Designing a minibinder against the lysozyme inhibitor LprI N-terminal domain-containing protein

The target is the lysozyme inhibitor LprI N-terminal domain-containing protein from Pseudomonadota.

Target sequence: MESKLWGIWLCALIAGAAPSFASAQTSVDCNAKPTVVDRLVCSDQTLLNLDAKFARAYAAAKAGSGDLKALSTRAQADLKWRQENCRDSDCLEEWYNNITPQYQALAKNSRISTAPARKPAGSDNSLLAGELLRAYLANGIAADAKYRGKPVDIRGVVQEVGRDAGGDPYVALWADDPYRSVKLVFATAQEGMLAQLRRGESIQRRCVGLGMAFQTPILDCRFEGNLPTGNSARPRSEVSGMLAEADRLDTLCRGGAANSQATEVACSERELIMKQIRYVGWCWGHANDLGYQRKWVQCAPGD

Starting binder sequence: MYKGLTPRQERKLNNMLQALYRRILRLGGSREEMLREIEETLDRIEEEFEDSGIPDIREIARSLILEEFFGE

All structures here are computed, and each change in binding reflects a model's assessment of the variant's interface rather than a measurement.

Trial 1. What does M16→F, in the binder's first helix, do to the starting design?

Result: Predicted affinity rises. M16 has no consistent partner, whereas F16 rests against A165 in a target loop. The rigid ring probably covers this small nonpolar patch better than flexible methionine does. This variant becomes the running best.

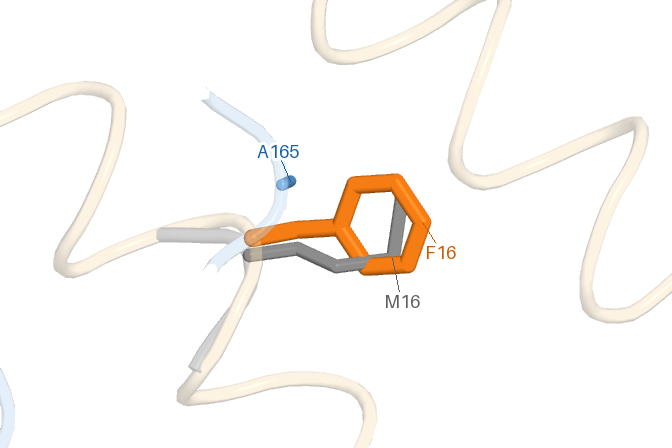
M16→F beside target A165, with the old side chain in gray, the new one in orange and target residues in blue. Only one of the repeated predictions is pictured each time, with dashes for its possible hydrogen bonds; the description keeps to bonds found in a majority of the models.

Trial 2. How does the running best respond to N15→Q, A19→I and R22→Y in the first helix, with R44→E in the second?

Result: Predicted affinity falls sharply, and the variant is dropped. The model cannot place it reliably, so only the old contacts offer clues. Binder N15 hydrogen-bonds to target Y170 and K183, A19 lies against target D164 and A165, and R22 forms salt bridges with target D164 and D168. R44 only grazes the target. Lost charge pairing or crowding at position 19 could be responsible, but the effects cannot be separated.

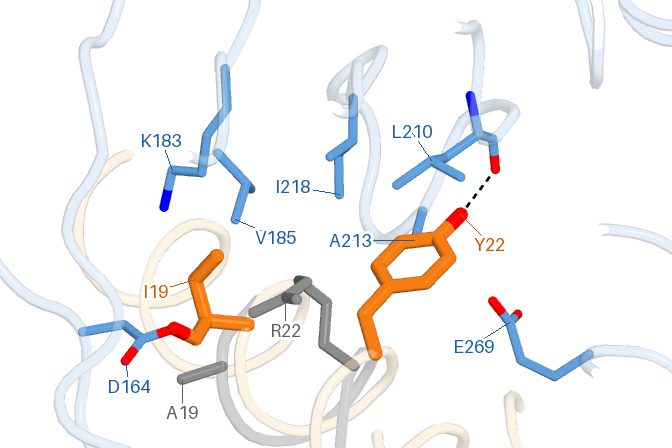
R22→Y and A19→I, with target residues including D164, K183 and V185.

Trial 3. What follows from P7→A, N14→H, F16→N and R26→I, all in the first helix?

Result: The set is predicted to destabilize the complex and is not kept. Binder H14 gains a hydrogen bond to the backbone of target F214, but N16 hardly reaches target A165, A7 loses proline's contact with target E94, and I26 cannot keep the salt bridge to target D168. The binder also shifts, breaking the bond between its N15 and target Y170. Giving up the helpful F16 plausibly contributes.

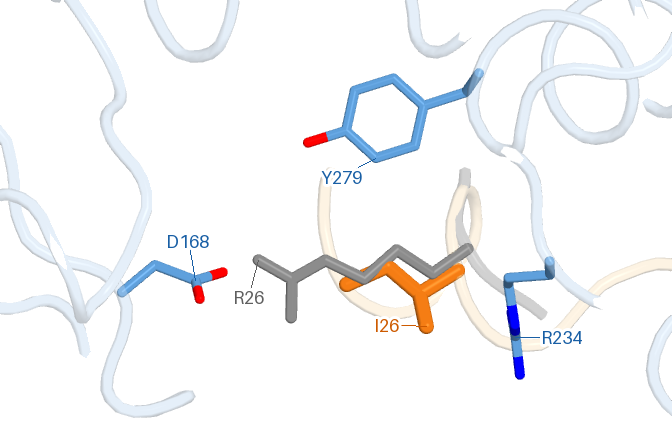
R26→I, with target D168, R234 and Y279.

Trial 4. What is the effect of I24→V alone, in the first helix?

Result: Predicted affinity is essentially unchanged. Binder I24 only brushes target V265, and the shorter valine has no regular contact, so there seems to be little to lose. The running best keeps I24.

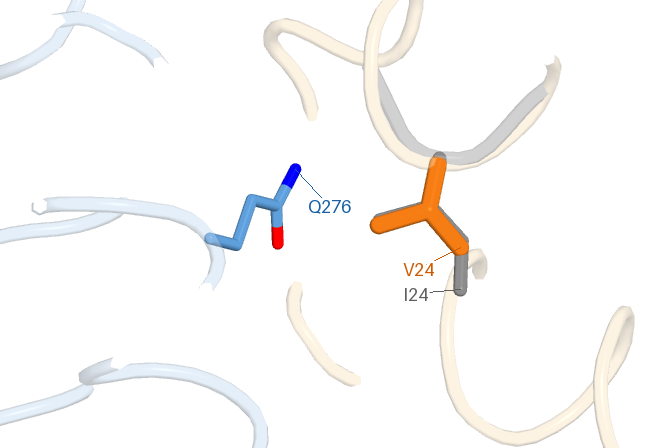
I24→V, with target Q276.

Trial 5. What happens with R11→A and Y21→W in the first helix, plus E68→K and F69→N in the third?

Result: Predicted affinity falls, so the running best stands. A11 gives up the salt bridge to target E94. W21 still touches target A213, but loses tyrosine's hydrogen bond to the target's L210 backbone and its packing on I218. N69 leaves target F214. New hydrogen bonds, from binder K68 to the target's M212 backbone and from binder N14 to target Q215, apparently do not make up the difference.

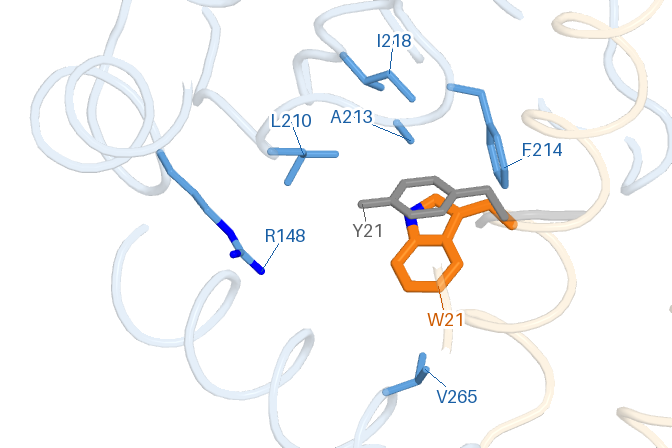
Y21→W, with target residues including L210, A213, F214 and I218.

Trial 6. How do the neighboring first-helix mutations Q18→G and A19→K fare?

Result: They are predicted to destabilize the complex severely and are discarded. No trustworthy binding pose emerges. In the running best, Q18 hydrogen-bonds to target K183, T216 and the F214 backbone, and packs against target F214, T216 and I218. Glycine removes that side chain and tends to weaken helices, while lysine puts a long, charged chain where A19 meets the target. Either could be costly.

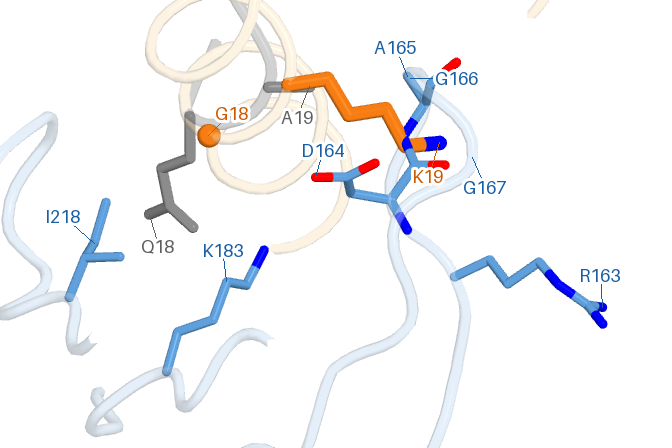
Q18→G and A19→K overlaid on the earlier pose, with target residues including D164, A165, K183 and I218.

Trial 7. What comes of Y2→R in the binder's opening loop, with N15→D, F16→Y and L25→I in the first helix?

Result: There is a large fall in predicted affinity, and nothing is carried forward. Binder R2 loses tyrosine's packing on target Q215 and sits near the like charge of target R180. D15 forms a salt bridge with target K183, but loses the bond to target Y170 and places a negative charge against target D164. Y16 still contacts target A165, and I25 packs against target V265 and E269. Charge repulsion may outweigh the new contacts.

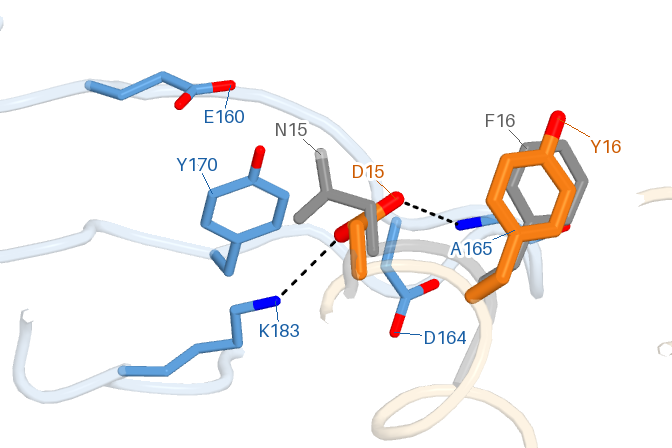
N15→D and F16→Y, with target E160, D164, A165, Y170 and K183.

Trial 8. What if L17→M is paired with A19→K in the first helix?

Result: Predicted affinity falls steeply, and the pair is set aside. The model finds no dependable arrangement for the complex. Binder L17 normally packs against target F214, a role methionine could in principle fill. Suspicion leans toward K19, which also appears in trial 6, though neither trial tests it alone.

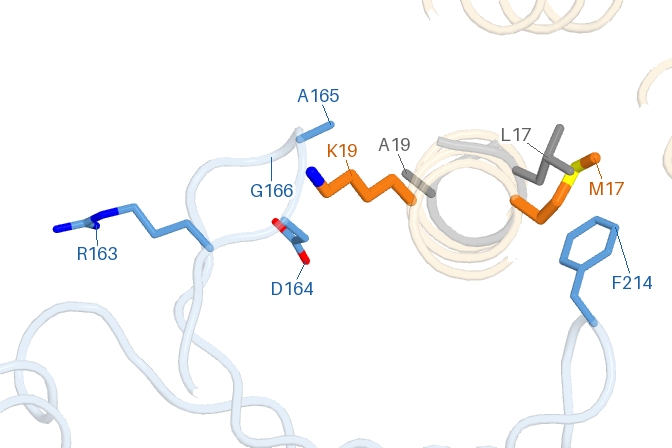
A19→K and L17→M, with target residues including D164, A165 and F214.

Trial 9. What do the loop mutations Y2→R and L27→R do alongside L64→I and I65→V in the third helix?

Result: A strong destabilization of the complex is predicted, leaving the running best in place. The variant's position on the target is uncertain. Of the original binder residues, Y2 packs on target Q215, L64 and I65 skim target F214, and L27 has no lasting contact. Y2→R is shared with trial 7, but these modest contacts do not explain so large a loss.

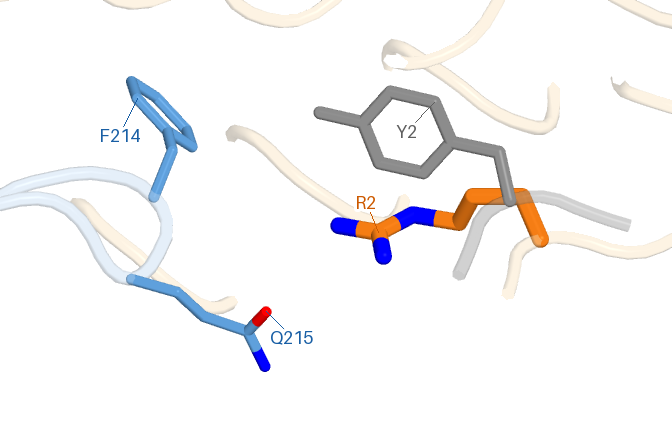
Y2→R, with target F214 and Q215.

Trial 10. How does the first helix take R8→Y, R11→M, A19→T and Y21→W?

Result: Predicted affinity falls a long way, and the set is not adopted. Binder Y8 and M11 pack against target Y179, and W21 spreads across target L210, A213, F214 and I218. However, the salt bridge to target E94 and the hydrogen bond to the target's L210 backbone disappear, as do binder N15's bonds to target Y170 and K183. T19 keeps alanine's partners, but its branched side chain might nudge the helix. Added packing seems a poor exchange for these polar contacts.

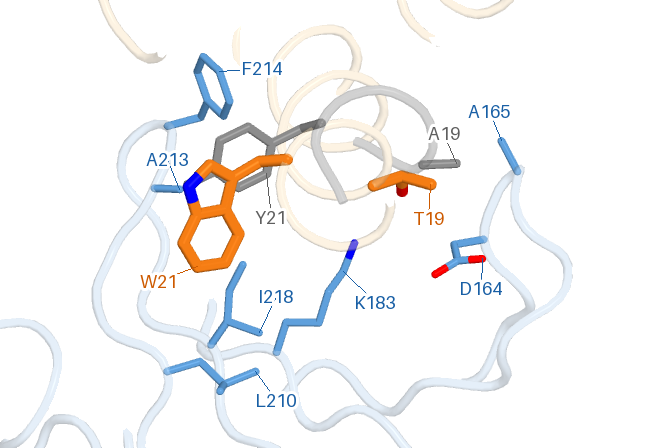
Y21→W and A19→T, with target residues including D164, A165, L210 and I218.

Trial 11. What is the outcome of F16→L and L25→Q in the first helix?

Result: The pair is predicted to destabilize the complex greatly and is left behind. No convincing docked structure is found. Leucine removes the ring that rests on target A165, and glutamine makes position 25 polar where leucine lightly touches target R148, V265 and E269. Losing F16 may matter, but the old contacts alone do not account for the size of the fall.

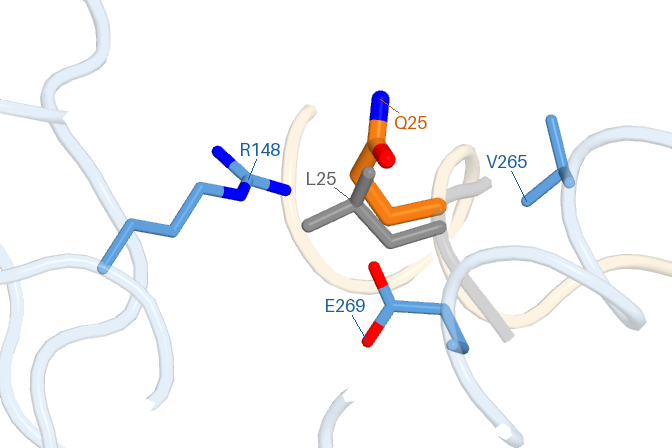
L25→Q, with target R148, V265 and E269.

Trial 12. What does L27→I do in the loop after the first helix?

Result: Predicted affinity holds about level. Binder L27 has no stable contact, and isoleucine merely grazes target V265 and E269. A conservative swap at the rim appears to matter little, and L27 stays.

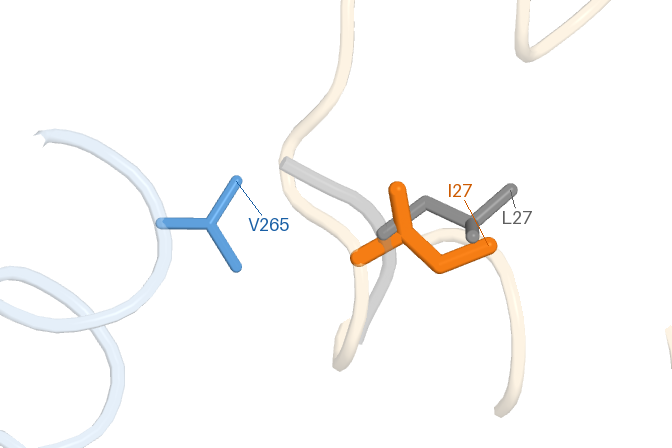
L27→I, with target V265.

Trial 13. What happens when R11→K and R26→A are made together in the first helix?

Result: They are predicted to stabilize the complex, giving a new running best. Binder position 11 switches its salt bridge from target E94 to E160. A26 loses the bridge to target D168, but packs on target Y279 and hydrogen-bonds through its backbone to target R234. The binder shifts, letting its I24 backbone bond to target Q276 and its L25 pack against target K275 and Y279, although N15 loses its bond to target Y170. The new seating may explain the gain, which cannot be assigned to either mutation alone.

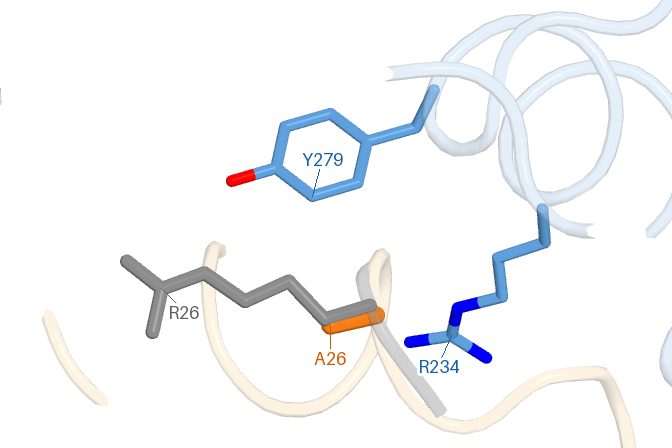
R26→A, with target R234 and Y279.

Trial 14. What does A19→K do by itself in the first helix of this running best?

Result: Predicted affinity falls heavily, so A19 is retained. Lysine forms a salt bridge with target D168, but gives up alanine's close fit against target D164 and A165. The binder moves, losing the contacts of its Y2, Y21 and I24 with target Q215, R148 and Q276, respectively. The likely reason is lack of room, which also fits the losses in every earlier variant with a larger residue here.

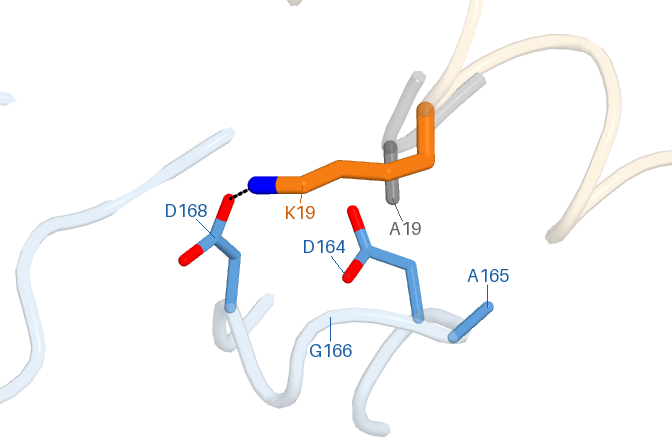
A19→K, with target D164, A165, G166 and D168.

Trial 15. How do Q18→K and R22→K, a turn apart in the first helix, affect binding?

Result: The model predicts a much less stable complex, and both are rejected. It cannot settle on a pose. Binder Q18 accepts a hydrogen bond from target K183, which lysine could not do, and its positive charge would probably be repelled there. K22 keeps the charge of R22, but may lack the broad tip needed to bridge target D164 and D168.

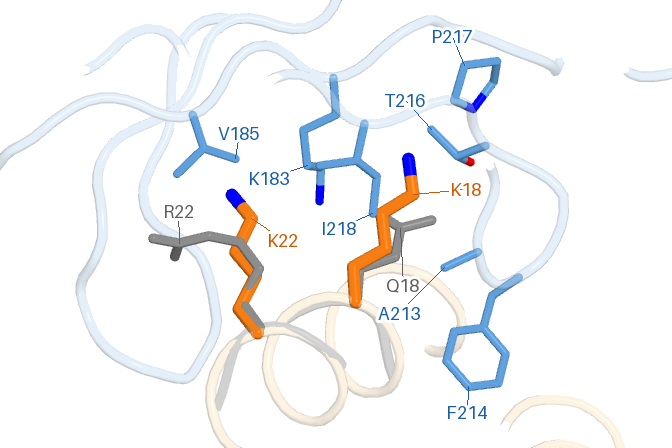
Q18→K and R22→K overlaid on the earlier pose, with target residues including K183, V185, T216 and I218.

Trial 16. What results from P7→F, K11→Q, Q18→H and I24→V, all in the first helix?

Result: Predicted affinity rises, and this variant takes over as the running best. Binder F7 keeps proline's contact with target Y179 and extends to target E94 and N98. Q11 holds target E160 by a hydrogen bond in place of a salt bridge. H18 preserves the bonds to target K183 and T216 and adds packing on K183. V24 loses the backbone bond to target Q276, but binder N15 regains target Y170 and forms a backbone-to-backbone bond with target A165. Broader packing with polar contacts largely intact is a plausible explanation, though the credit belongs to the set.

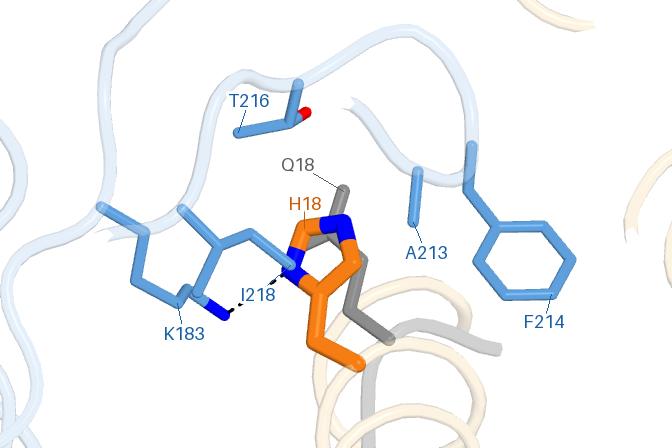
Q18→H, with target K183, A213, F214, T216 and I218.

Trial 17. What follows from F7→R, F16→V and H18→Q in the first helix, with E40→K in the second?

Result: The combination is predicted to destabilize the complex substantially and is not kept. Binder R7 no longer reaches target N98, while V16 still touches target A165, Q18 keeps histidine's partners, and position 40 stays clear of the target. The binder shifts, and its N15 loses contact with target D164 and the A165 backbone, while its L64 leaves target F214. Since Q18 served in earlier running bests, replacing the phenylalanines is the likelier cause, though this is not isolated.

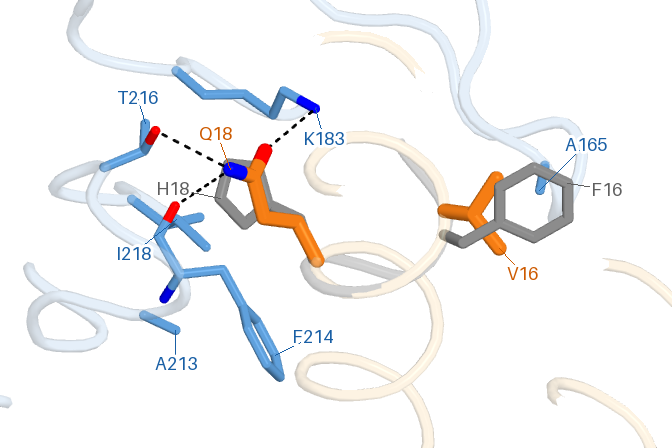
H18→Q and F16→V, with target residues including A165, K183, F214 and T216.

The best design overall comes from trial 16. It carries P7→F, R11→Q, M16→F, Q18→H, I24→V and R26→A relative to the start, with far higher predicted affinity and a confidently modelled interface.

Final binder sequence: MYKGLTFRQEQKLNNFLHALYRRVLALGGSREEMLREIEETLDRIEEEFEDSGIPDIREIARSLILEEFFGE

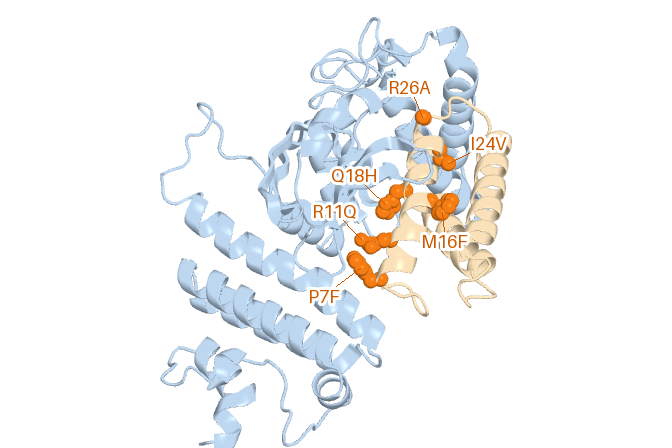
The final complex, with the target in pale blue, the binder in pale orange and side chains that differ from the start as orange spheres.

For this target, the predictions favor a binder whose first helix carries most of the interface. They favor phenylalanine at binder position 16 against target A165 and a small alanine at 19 beside the same loop, the two preferences shown by single mutations. Evidence from combined mutations supports N15 for hydrogen bonds to target Y170 and K183, histidine or glutamine at 18 for target K183 and T216, Y21 for the target's L210 backbone, and R22 for target D164 and D168. It also supports an aromatic residue at 7 near target Y179, a polar one at 11 that reaches target E160, and alanine at 26. In the final model, binder L17, L64, I65, E68 and F69 gather around target F214, making a largely nonpolar patch worth preserving.

The predictions argue most clearly against lysine at binder position 19, and probably against other large residues there. More tentatively, they disfavor positive charge at 2 or 18, negative charge at 15, tryptophan at 21 and smaller residues at 16. Conservative swaps at 24 and 27 make little predicted difference, and a new salt bridge is unlikely to help if it displaces the helix.